A tryptophan in a target loop, touched by both the helix and the sheet of the starting binder, marks this site on ribosomal protein L11 methyltransferase from Prevotellaceae. The binder is an 88-residue miniprotein, and the target sequence may represent one domain of the enzyme. All structures and outcomes here come from computational prediction and assessment of the interface, not from measurement.

Target sequence: MEYLKAVFTLNVANEDMEAAKDLLADLAVAAGFEAFEETDDKLVGYVQPQVLDKAALDEAIADFPITSARIAYEMVEAENRNWNEEWEANGFEPICIEGRCIIFDARHYSAADLPAGFHLQVAIEPRQAFGTGTHETTQMVVAQLLGMPLQGKRLLDCGCGTGILGIVASKLGAESVLGYDIDEWSVDNSLHNATLNGVANMVVRKGDATSLAAGDGPFDVVVANINRNILLADLPRWVQAMAKKGTIVLSGFYQADVSMLVTAATNLGLRLVSESEQEGWACLTFSKE

Starting binder: GLTPKEIKKLLERRAAEILKAVEDDPRVWYIRPVAVYFFPYIKKGKLHFNLNVHARVILYSGERYLLIIVLRYGVESGEIEVRLYWIQ

Backbone model:
Amino acid sequence: MEYLKAVFTLNVANEDMEAAKDLLADLAVAAGFEAFEETDDKLVGYVQPQVLDKAALDEAIADFPITSARIAYEMVEAENRNWNEEWEANGFEPICIEGRCIIFDARHYSAADLPAGFHLQVAIEPRQAFGTGTHETTQMVVAQLLGMPLQGKRLLDCGCGTGILGIVASKLGAESVLGYDIDEWSVDNSLHNATLNGVANMVVRKGDATSLAAGDGPFDVVVANINRNILLADLPRWVQAMAKKGTIVLSGFYQADVSMLVTAATNLGLRLVSESEQEGWACLTFSKE
Amino acid sequence: GLTPKEIKKLLERRAAEILKAVEDDPRVWYIRPVAVYFFPYIKKGKLHFNLNVHARVILYSGERYLLIIVLRYGVESGEIEVRLYWIQ
């Protein structure tokens, strides 16, 4: 592999130098850089020419968060080395669920690269988001979906992110999928991923739970893989939007918060159906009577 | 010595602790991790590994931040450096 190296020179106050190096490495890795070496007044980054997003790098430097910092760089050829093969490529390892479903990073894998035998394959091009419980919580929620009769069902994906859960549900035969997310980048990414997977019955809105209209439901299945505070705040509205005998699957929270969520859901008339845990992350499934 | 995969998992667990501490702050309404980067970083000639986590944070006040958590594990020292940057 051929590499370029960028030799960044940082002109910034001494008390800000450490922060400036941290933030420079951060924006550079987002532009495709794979490894860094710092010295007292320089940062050296390594990148493959075909991966480098130079426009993004230059824009991020121009908008650098430490406004007094002056950052310049020079690009030179570097030794051949595959930094990603040594450590781990940006992106995520395939998520395999019960030998039935495989979710993979389409930027790094094609369907031909995958193990045979998975009946359900889901391609995702994410913004490099895995490692802080997303892998574990996604596995647990998808495992619940794989065990549900989704054919002909209406599904709501609350805080849909990359759209994984809605895409899985659509591929399992859901009649319709409605997703929402407050982040415009998530809305765009989930629709991109739906297209990538040939999913045509998924609608995604920018907004929060207040964007749900009476005509949107009732939903047979609600999934929410988001933080505890939003789960607690929005649960009453989700329960109101659920069909009788509907199912709700909650994840994105820690085992320590399980009792709080069970109490809140039970107070709204939901019945706990299952509880699972993986690496300190929890998943709860409830039914509506 | 820890392998790079073991180091990544160690740093991910530490990041999860930090994210929970942020979520438990009563001023915080919303927090979601939106990007994670894992990469080698050589400092003073010694190998380290970074885990950089981006999280969107919204306070009940309406203030919005990009939180950048920088975790750096020194392979020789076994120590983890932790820095948080709050970008509006």

Substitutions always refer to the binder, and each step is built on and compared with the best design so far.

## Step 1: V70I

Binder Val70, in the third strand, rests against target Asp22. Computed binding is essentially unchanged by V70I. Isoleucine makes the same contact, so its extra carbon appears to add little, and the starting design stays.

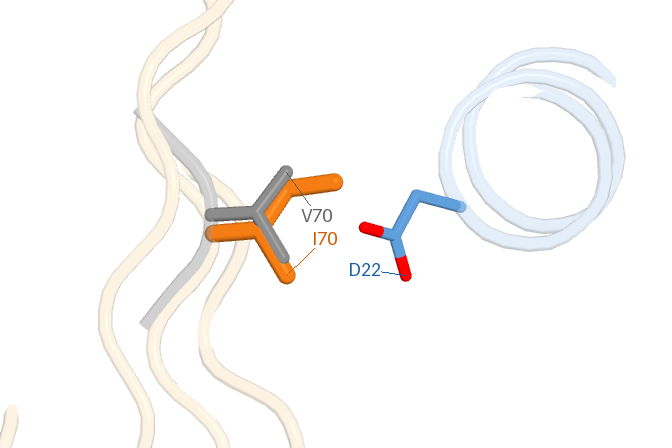
V70I beside target Asp22, with the old side chain in gray, the new one in orange and target residues in blue. Throughout, dashed lines are the polar contacts of just the one model drawn; the text counts only contacts that most of the models share.

## Step 2: V36P

Val36, in the binder's first strand, only grazes target Ala129, Phe130 and Thr132. With V36P, the prediction comes out about level. Proline finds no lasting partner, suggesting that this position contributes little, and it is not kept.

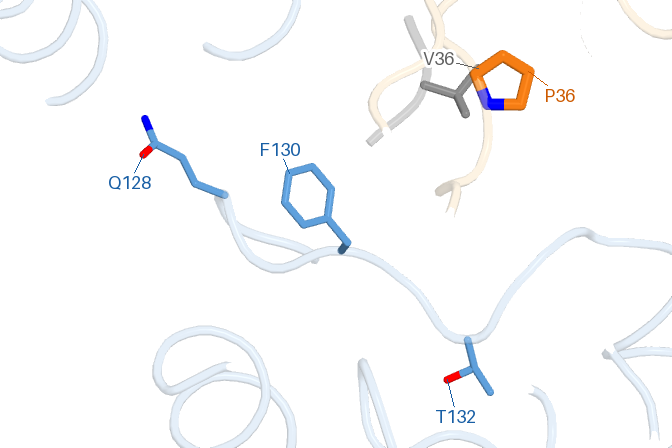
V36P with target Gln128, Phe130 and Thr132.

## Step 3: L47A

L47A shortens a second-strand leucine that has no consistent contact with the target. The modelled interaction holds steady. Alanine makes no regular contact either, as expected for a position outside the interface, and leucine stays.

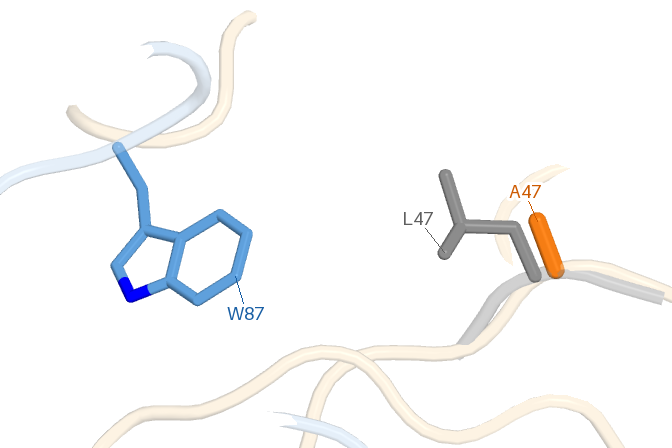
L47A with target Trp87.

## Step 4: D24E, P33L and E81H

Binder Asp24 forms a salt bridge with target Arg228, Pro33 lies against target Thr132, and Glu81 sits near the like-charged target Glu18. Together, the substitutions are predicted to leave binding much as it was.

Glu24 keeps the bridge but approaches target Asp257, Leu33 makes only glancing contact, and His81 removes the like-charge pairing. Gains and losses may cancel, and none of the three is retained.

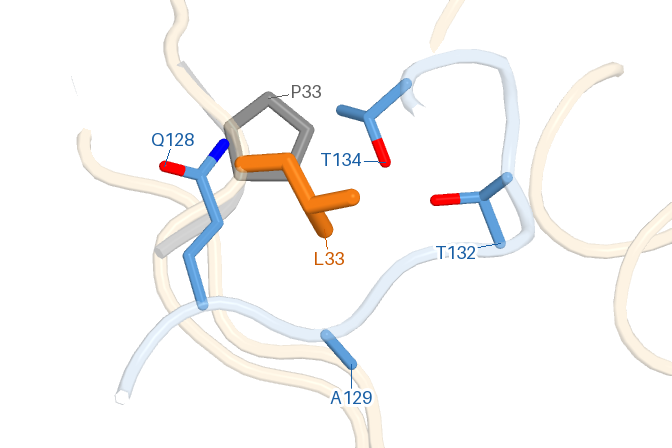
P33L with target Gln128, Ala129, Thr132 and Thr134.

## Step 5: P4R, Y41R and F49Y

Binder Pro4, in the helix, and Phe49, in the second strand, both touch target Trp87. Binder Tyr41 lies against target Phe36, Glu38 and Leu43 and hydrogen-bonds to Glu38. This combination comes out neither ahead nor behind in the prediction.

Arg4 forms a salt bridge with target Glu88, and Arg41 pairs with target Asp22 and Glu38. Aromatic packing is lost at positions 41 and 49, however, perhaps offsetting the new charge pairs. The starting design remains in place.

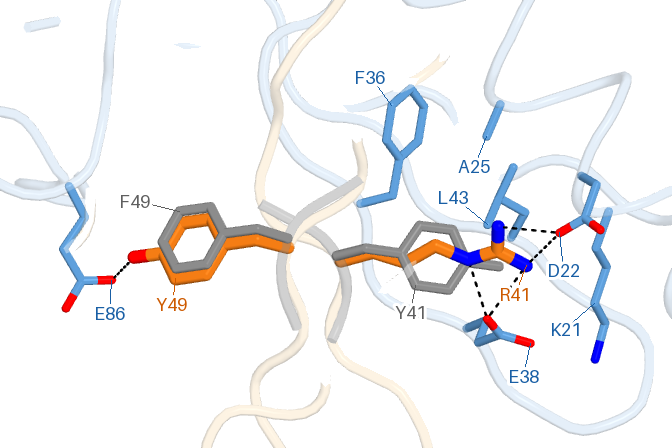
Y41R and F49Y with target Asp22, Phe36, Glu38, Leu43 and Glu86.

## Step 6: P4R, A16R and H54N

Binder Pro4 touches target Trp87, the backbone of helix residue Ala16 hydrogen-bonds to target Tyr254, and second-strand His54 both leans on and hydrogen-bonds to target Asp26. With all three replaced, computed binding goes up.

Arg4 contacts target Glu86 and hydrogen-bonds to its backbone. Arg16 keeps the Tyr254 bond and reaches target Trp281, while the smaller Asn54 preserves the Asp26 bond. The arginines' longer reach may help, but no single substitution can be credited. All three are carried forward.

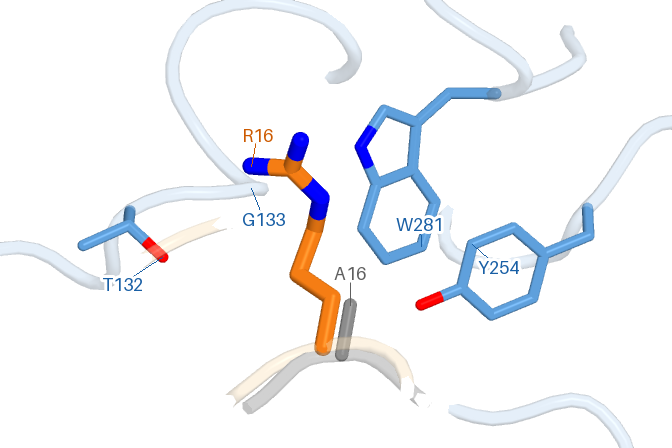
A16R with target Thr132, Gly133, Tyr254 and Trp281.

## Step 7: D24E

Tried alone, D24E lengthens the helix residue that pairs with target Arg228. The modelled interaction is about as strong as before. Glu24 has no stable partner here, so this exposed salt bridge may be worth little. Aspartate stays.

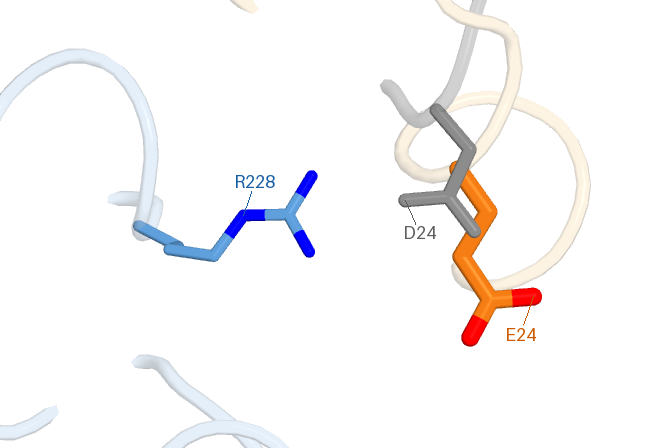
D24E with target Arg228.

## Step 8: Y37F, P40F and R83E

Binder Tyr37 covers target Val29 and Ala30. Pro40 touches target Ala35 and pairs its backbone with target Phe36, while Arg83, in the fourth strand, forms a salt bridge with target Glu18. The variant is expected to be a weaker binder.

Phe37 and Phe40 keep the earlier contacts and add packing, including Phe40 against target Trp83 and Trp87, but Glu83 loses the bridge. Placing an acid near an acidic helix is a plausible cause, though it is not isolated. The set is dropped.

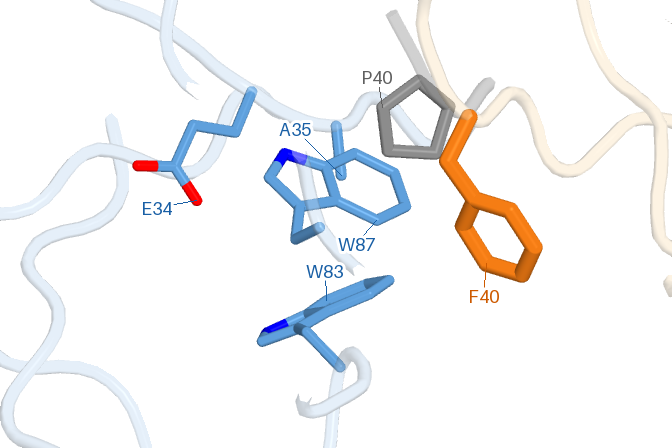
P40F with target Glu34, Ala35, Trp83 and Trp87.

## Step 9: F39R

Phe39, in the binder's first strand, nestles against target Val29 and Phe36. F39R is predicted to impair binding. Arginine still touches Val29 and gains contact with target Glu34 and a hydrogen bond to target Asn90, but it leaves Phe36. These polar partners apparently cannot replace a ring on a hydrophobic patch, and phenylalanine stays.

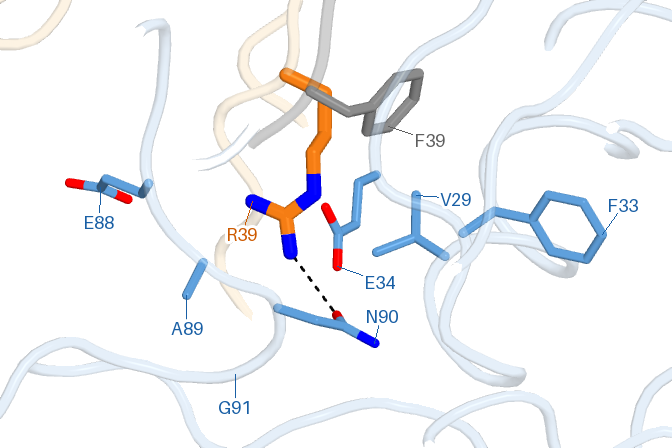
F39R with target Val29, Phe33, Glu34 and Asn90.

## Step 10: F38L, R56V and R72Y

Binder Phe38 has no persistent target contact, Arg56 brushes target Asp183, and third-strand Arg72 forms a salt bridge with target Asp22. The modelled interaction gets weaker with these substitutions.

Leu38 and Val56 engage the target as little as their predecessors, while Tyr72 touches and hydrogen-bonds to Asp22. Losing the charge pair is the most visible change and may be responsible, although the other substitutions could contribute. None is kept.

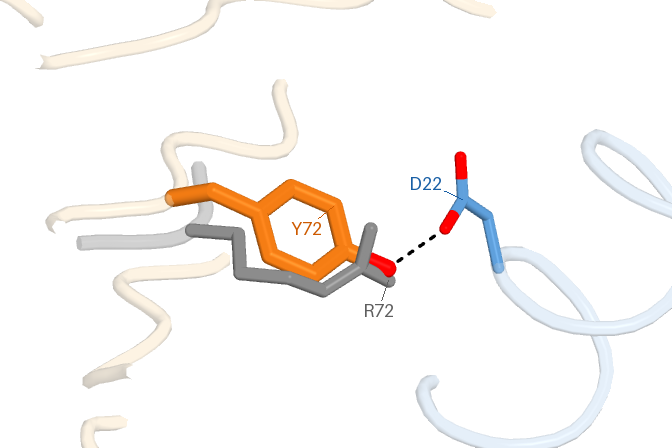
R72Y with target Asp22.

## Step 11: F39M

F39M puts a flexible, nonpolar side chain in place of the binder ring that meets target Val29 and Phe36. Computed binding goes down. Methionine touches the same residues, so the contacts alone do not explain the loss. Taken with F39R, the result suggests that the patch prefers a flat, rigid aromatic surface. Phe39 is retained.

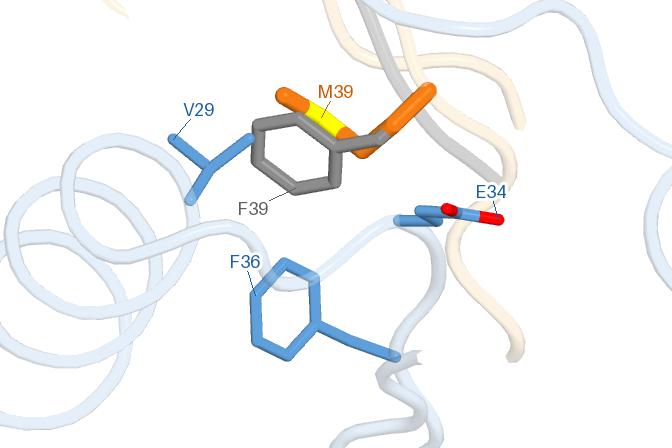
F39M with target Val29, Glu34 and Phe36.

## Step 12: E12K, N52L and R56M

Binder Glu12 and Arg56 make marginal contact with target Thr132 and Asp183, respectively, and second-strand Asn52 hydrogen-bonds to target Asp26. Predicted binding shows no clear shift.

Lys12 gains a salt bridge with target Glu136, Met56 settles against Asp183, and Leu52 touches Asp26 without the hydrogen bond. The gains may balance that loss. The design from step 6 stands.

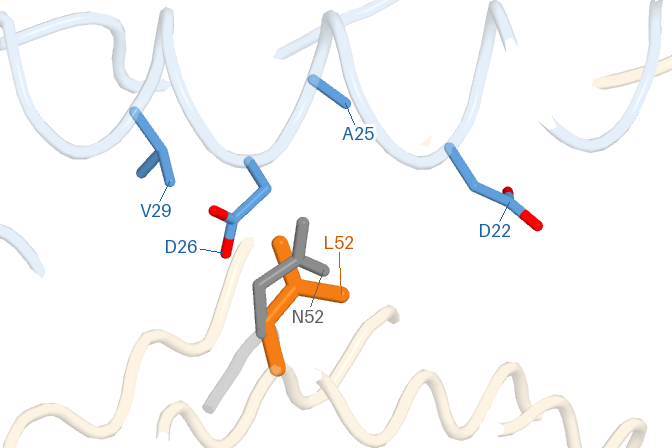
N52L with target Asp22, Ala25, Asp26 and Val29.

## Step 13: N52Y

N52Y alone replaces the binder amide that hydrogen-bonds to target Asp26. It comes out behind in the prediction. Tyrosine spreads over target Asp22, Ala25 and Asp26 and bonds to the Asp22 backbone, but the Asp26 bond disappears. Since the leucine variant also lacked that bond and held level, albeit with other substitutions, the ring's bulk may be part of the cost. Asn52 stays.

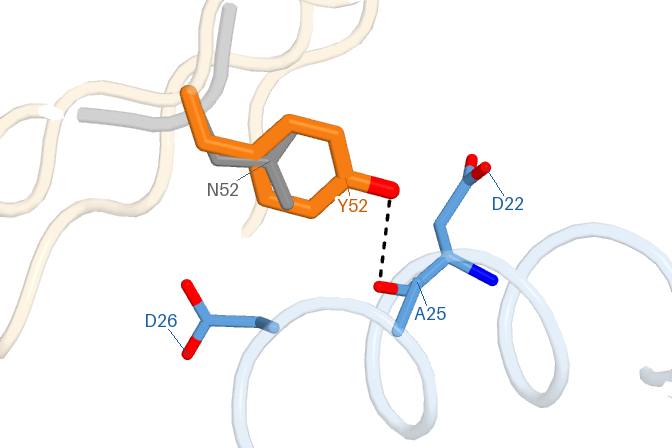
N52Y with target Asp22, Ala25 and Asp26.

## Step 14: I58R

Ile58, in the binder's second strand, scarcely reaches target Ile182. I58R is predicted to improve binding.

Arginine lies against Ile182 and forms a salt bridge with target Asp183. Binder Arg32 also pairs with Asp183, giving up its hydrogen bond to the backbone of target Gly159. Arginine probably suits this loop because its hydrocarbon stem can meet the isoleucine while its charged tip meets the acid. This variant becomes the best design so far.

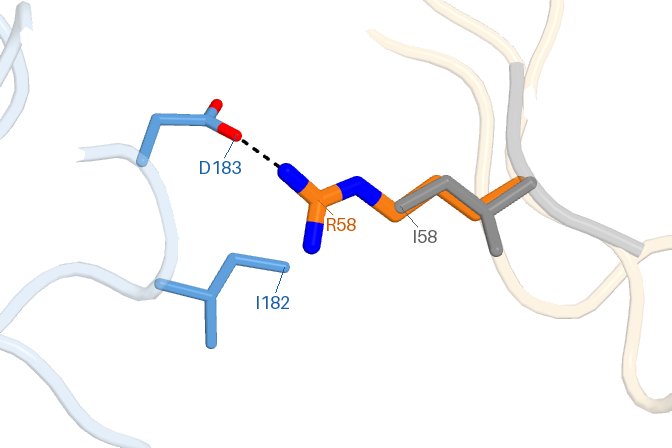
I58R with target Ile182 and Asp183.

## Step 15: P33H, F38K and R83K

Binder Pro33 lightly touches target Thr132, and the Phe38 backbone now hydrogen-bonds to target Asn90. Binder Arg83 forms salt bridges with target Glu18 and Asp22. Computed binding falls sharply with this set.

His33 reaches target Trp281, and Lys38 adds contact with target Trp87, but Lys83 bridges only to Glu18. Lysine may be less able than arginine to span the acids, which would fit step 8, where Arg83 was also lost. The contacts do not fully account for so large a drop or assign it to one substitution. All three are discarded.

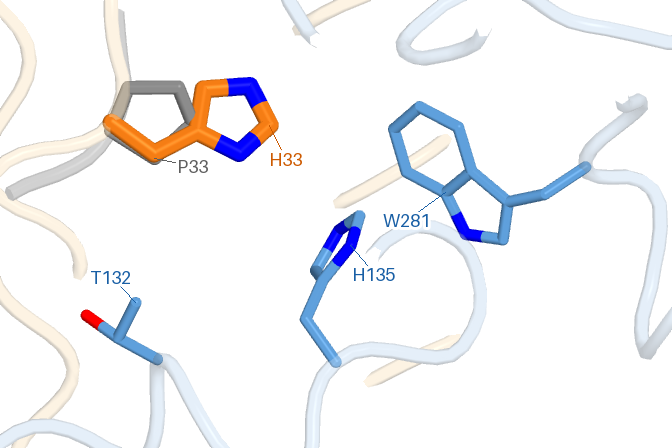
P33H with target Thr132, His135 and Trp281.

## Step 16: R56T

In the best design so far, binder Arg56 lies against target Trp185. R56T makes no appreciable difference to the modelled interaction. Threonine loses regular contact with the target, which suggests that this packing is dispensable. The substitution is not adopted.

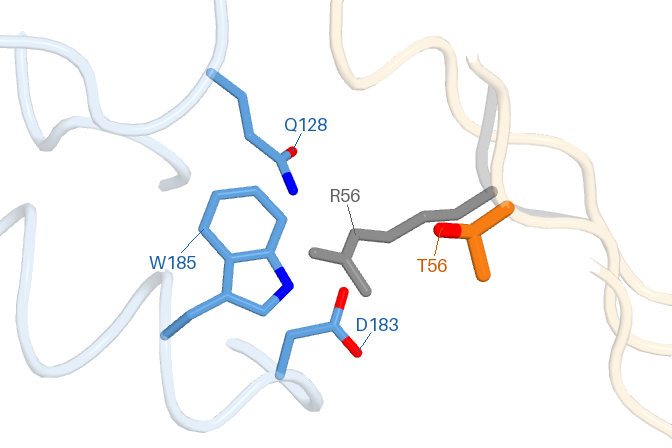
R56T with target Gln128, Asp183 and Trp185.

## Step 17: R4M, W29Y and Y30F

Binder Arg4 now only skims target residues Glu85 to Glu88. In the first strand, Trp29 touches target Ile182 and bonds through its backbone to target Asn229, while Tyr30 contacts target Ile182 and Ile230. The variant is expected to bind about equally well.

Met4 rests on target Glu86 and Trp87. Tyr29 keeps the backbone bond and Phe30 keeps Ile230, but both lose Ile182. These positions seem to tolerate some variation, and the set is not retained.

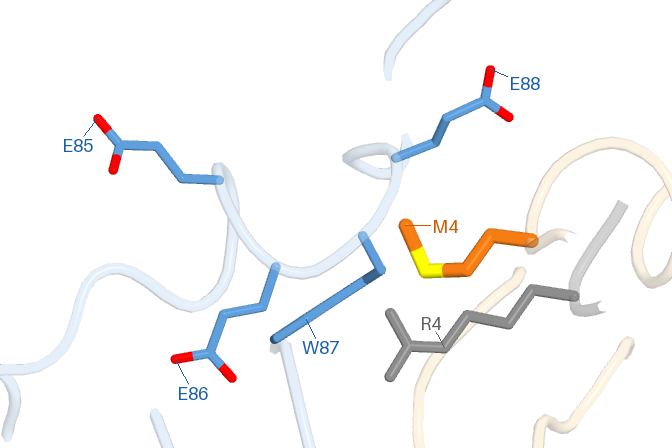
R4M with target Glu85, Glu86, Trp87 and Glu88.

## What the target wants from a binder

The best design overall comes from step 14 and carries P4R, A16R, H54N and I58R. It comes out far ahead of the starting design in the prediction, with a confidently modelled interface.

Final binder: GLTRKEIKKLLERRAREILKAVEDDPRVWYIRPVAVYFFPYIKKGKLHFNLNVNARVRLYSGERYLLIIVLRYGVESGEIEVRLYWIQ

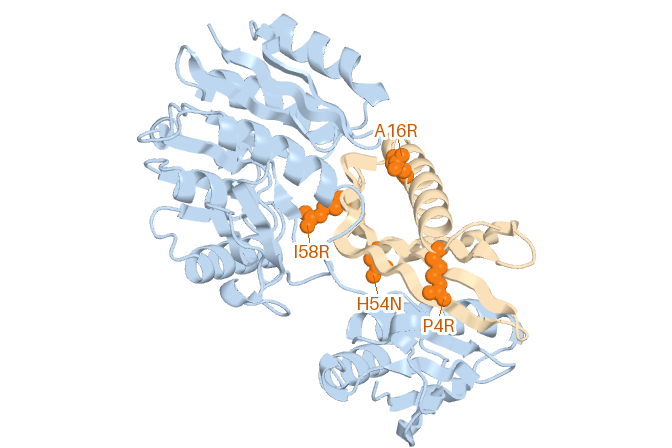
The final complex, with the target in pale blue, the binder in pale orange and the side chains that differ from the start as orange spheres.

The predictions favor a binder that combines aromatic packing with well-placed positive charge. Binder Pro40 and Ile42 pair through their backbones with the target strand carrying Phe36 and Glu38. Beside them, position 39 does best as phenylalanine against target Val29 and Phe36, with both arginine and methionine predicted to be weaker.

At target Ile182 and Asp183, arginine at binder position 58 gives the only predicted gain traced to a single substitution. Along the acidic target helix, the models favor keeping Arg72 and Arg83 opposite Glu18 and Asp22, although that evidence comes from combined substitutions. Compact asparagines at 52 and 54 suit target Asp26. Arg16 reaches the region of target Tyr254, but its benefit cannot be separated from those of Arg4 and Asn54.

The predictions argue against removing the ring at 39, placing tyrosine at 52, or giving up the arginines that face the acidic helix. The substitutions tried singly at 24, 36, 47, 56 and 70 make little computed difference.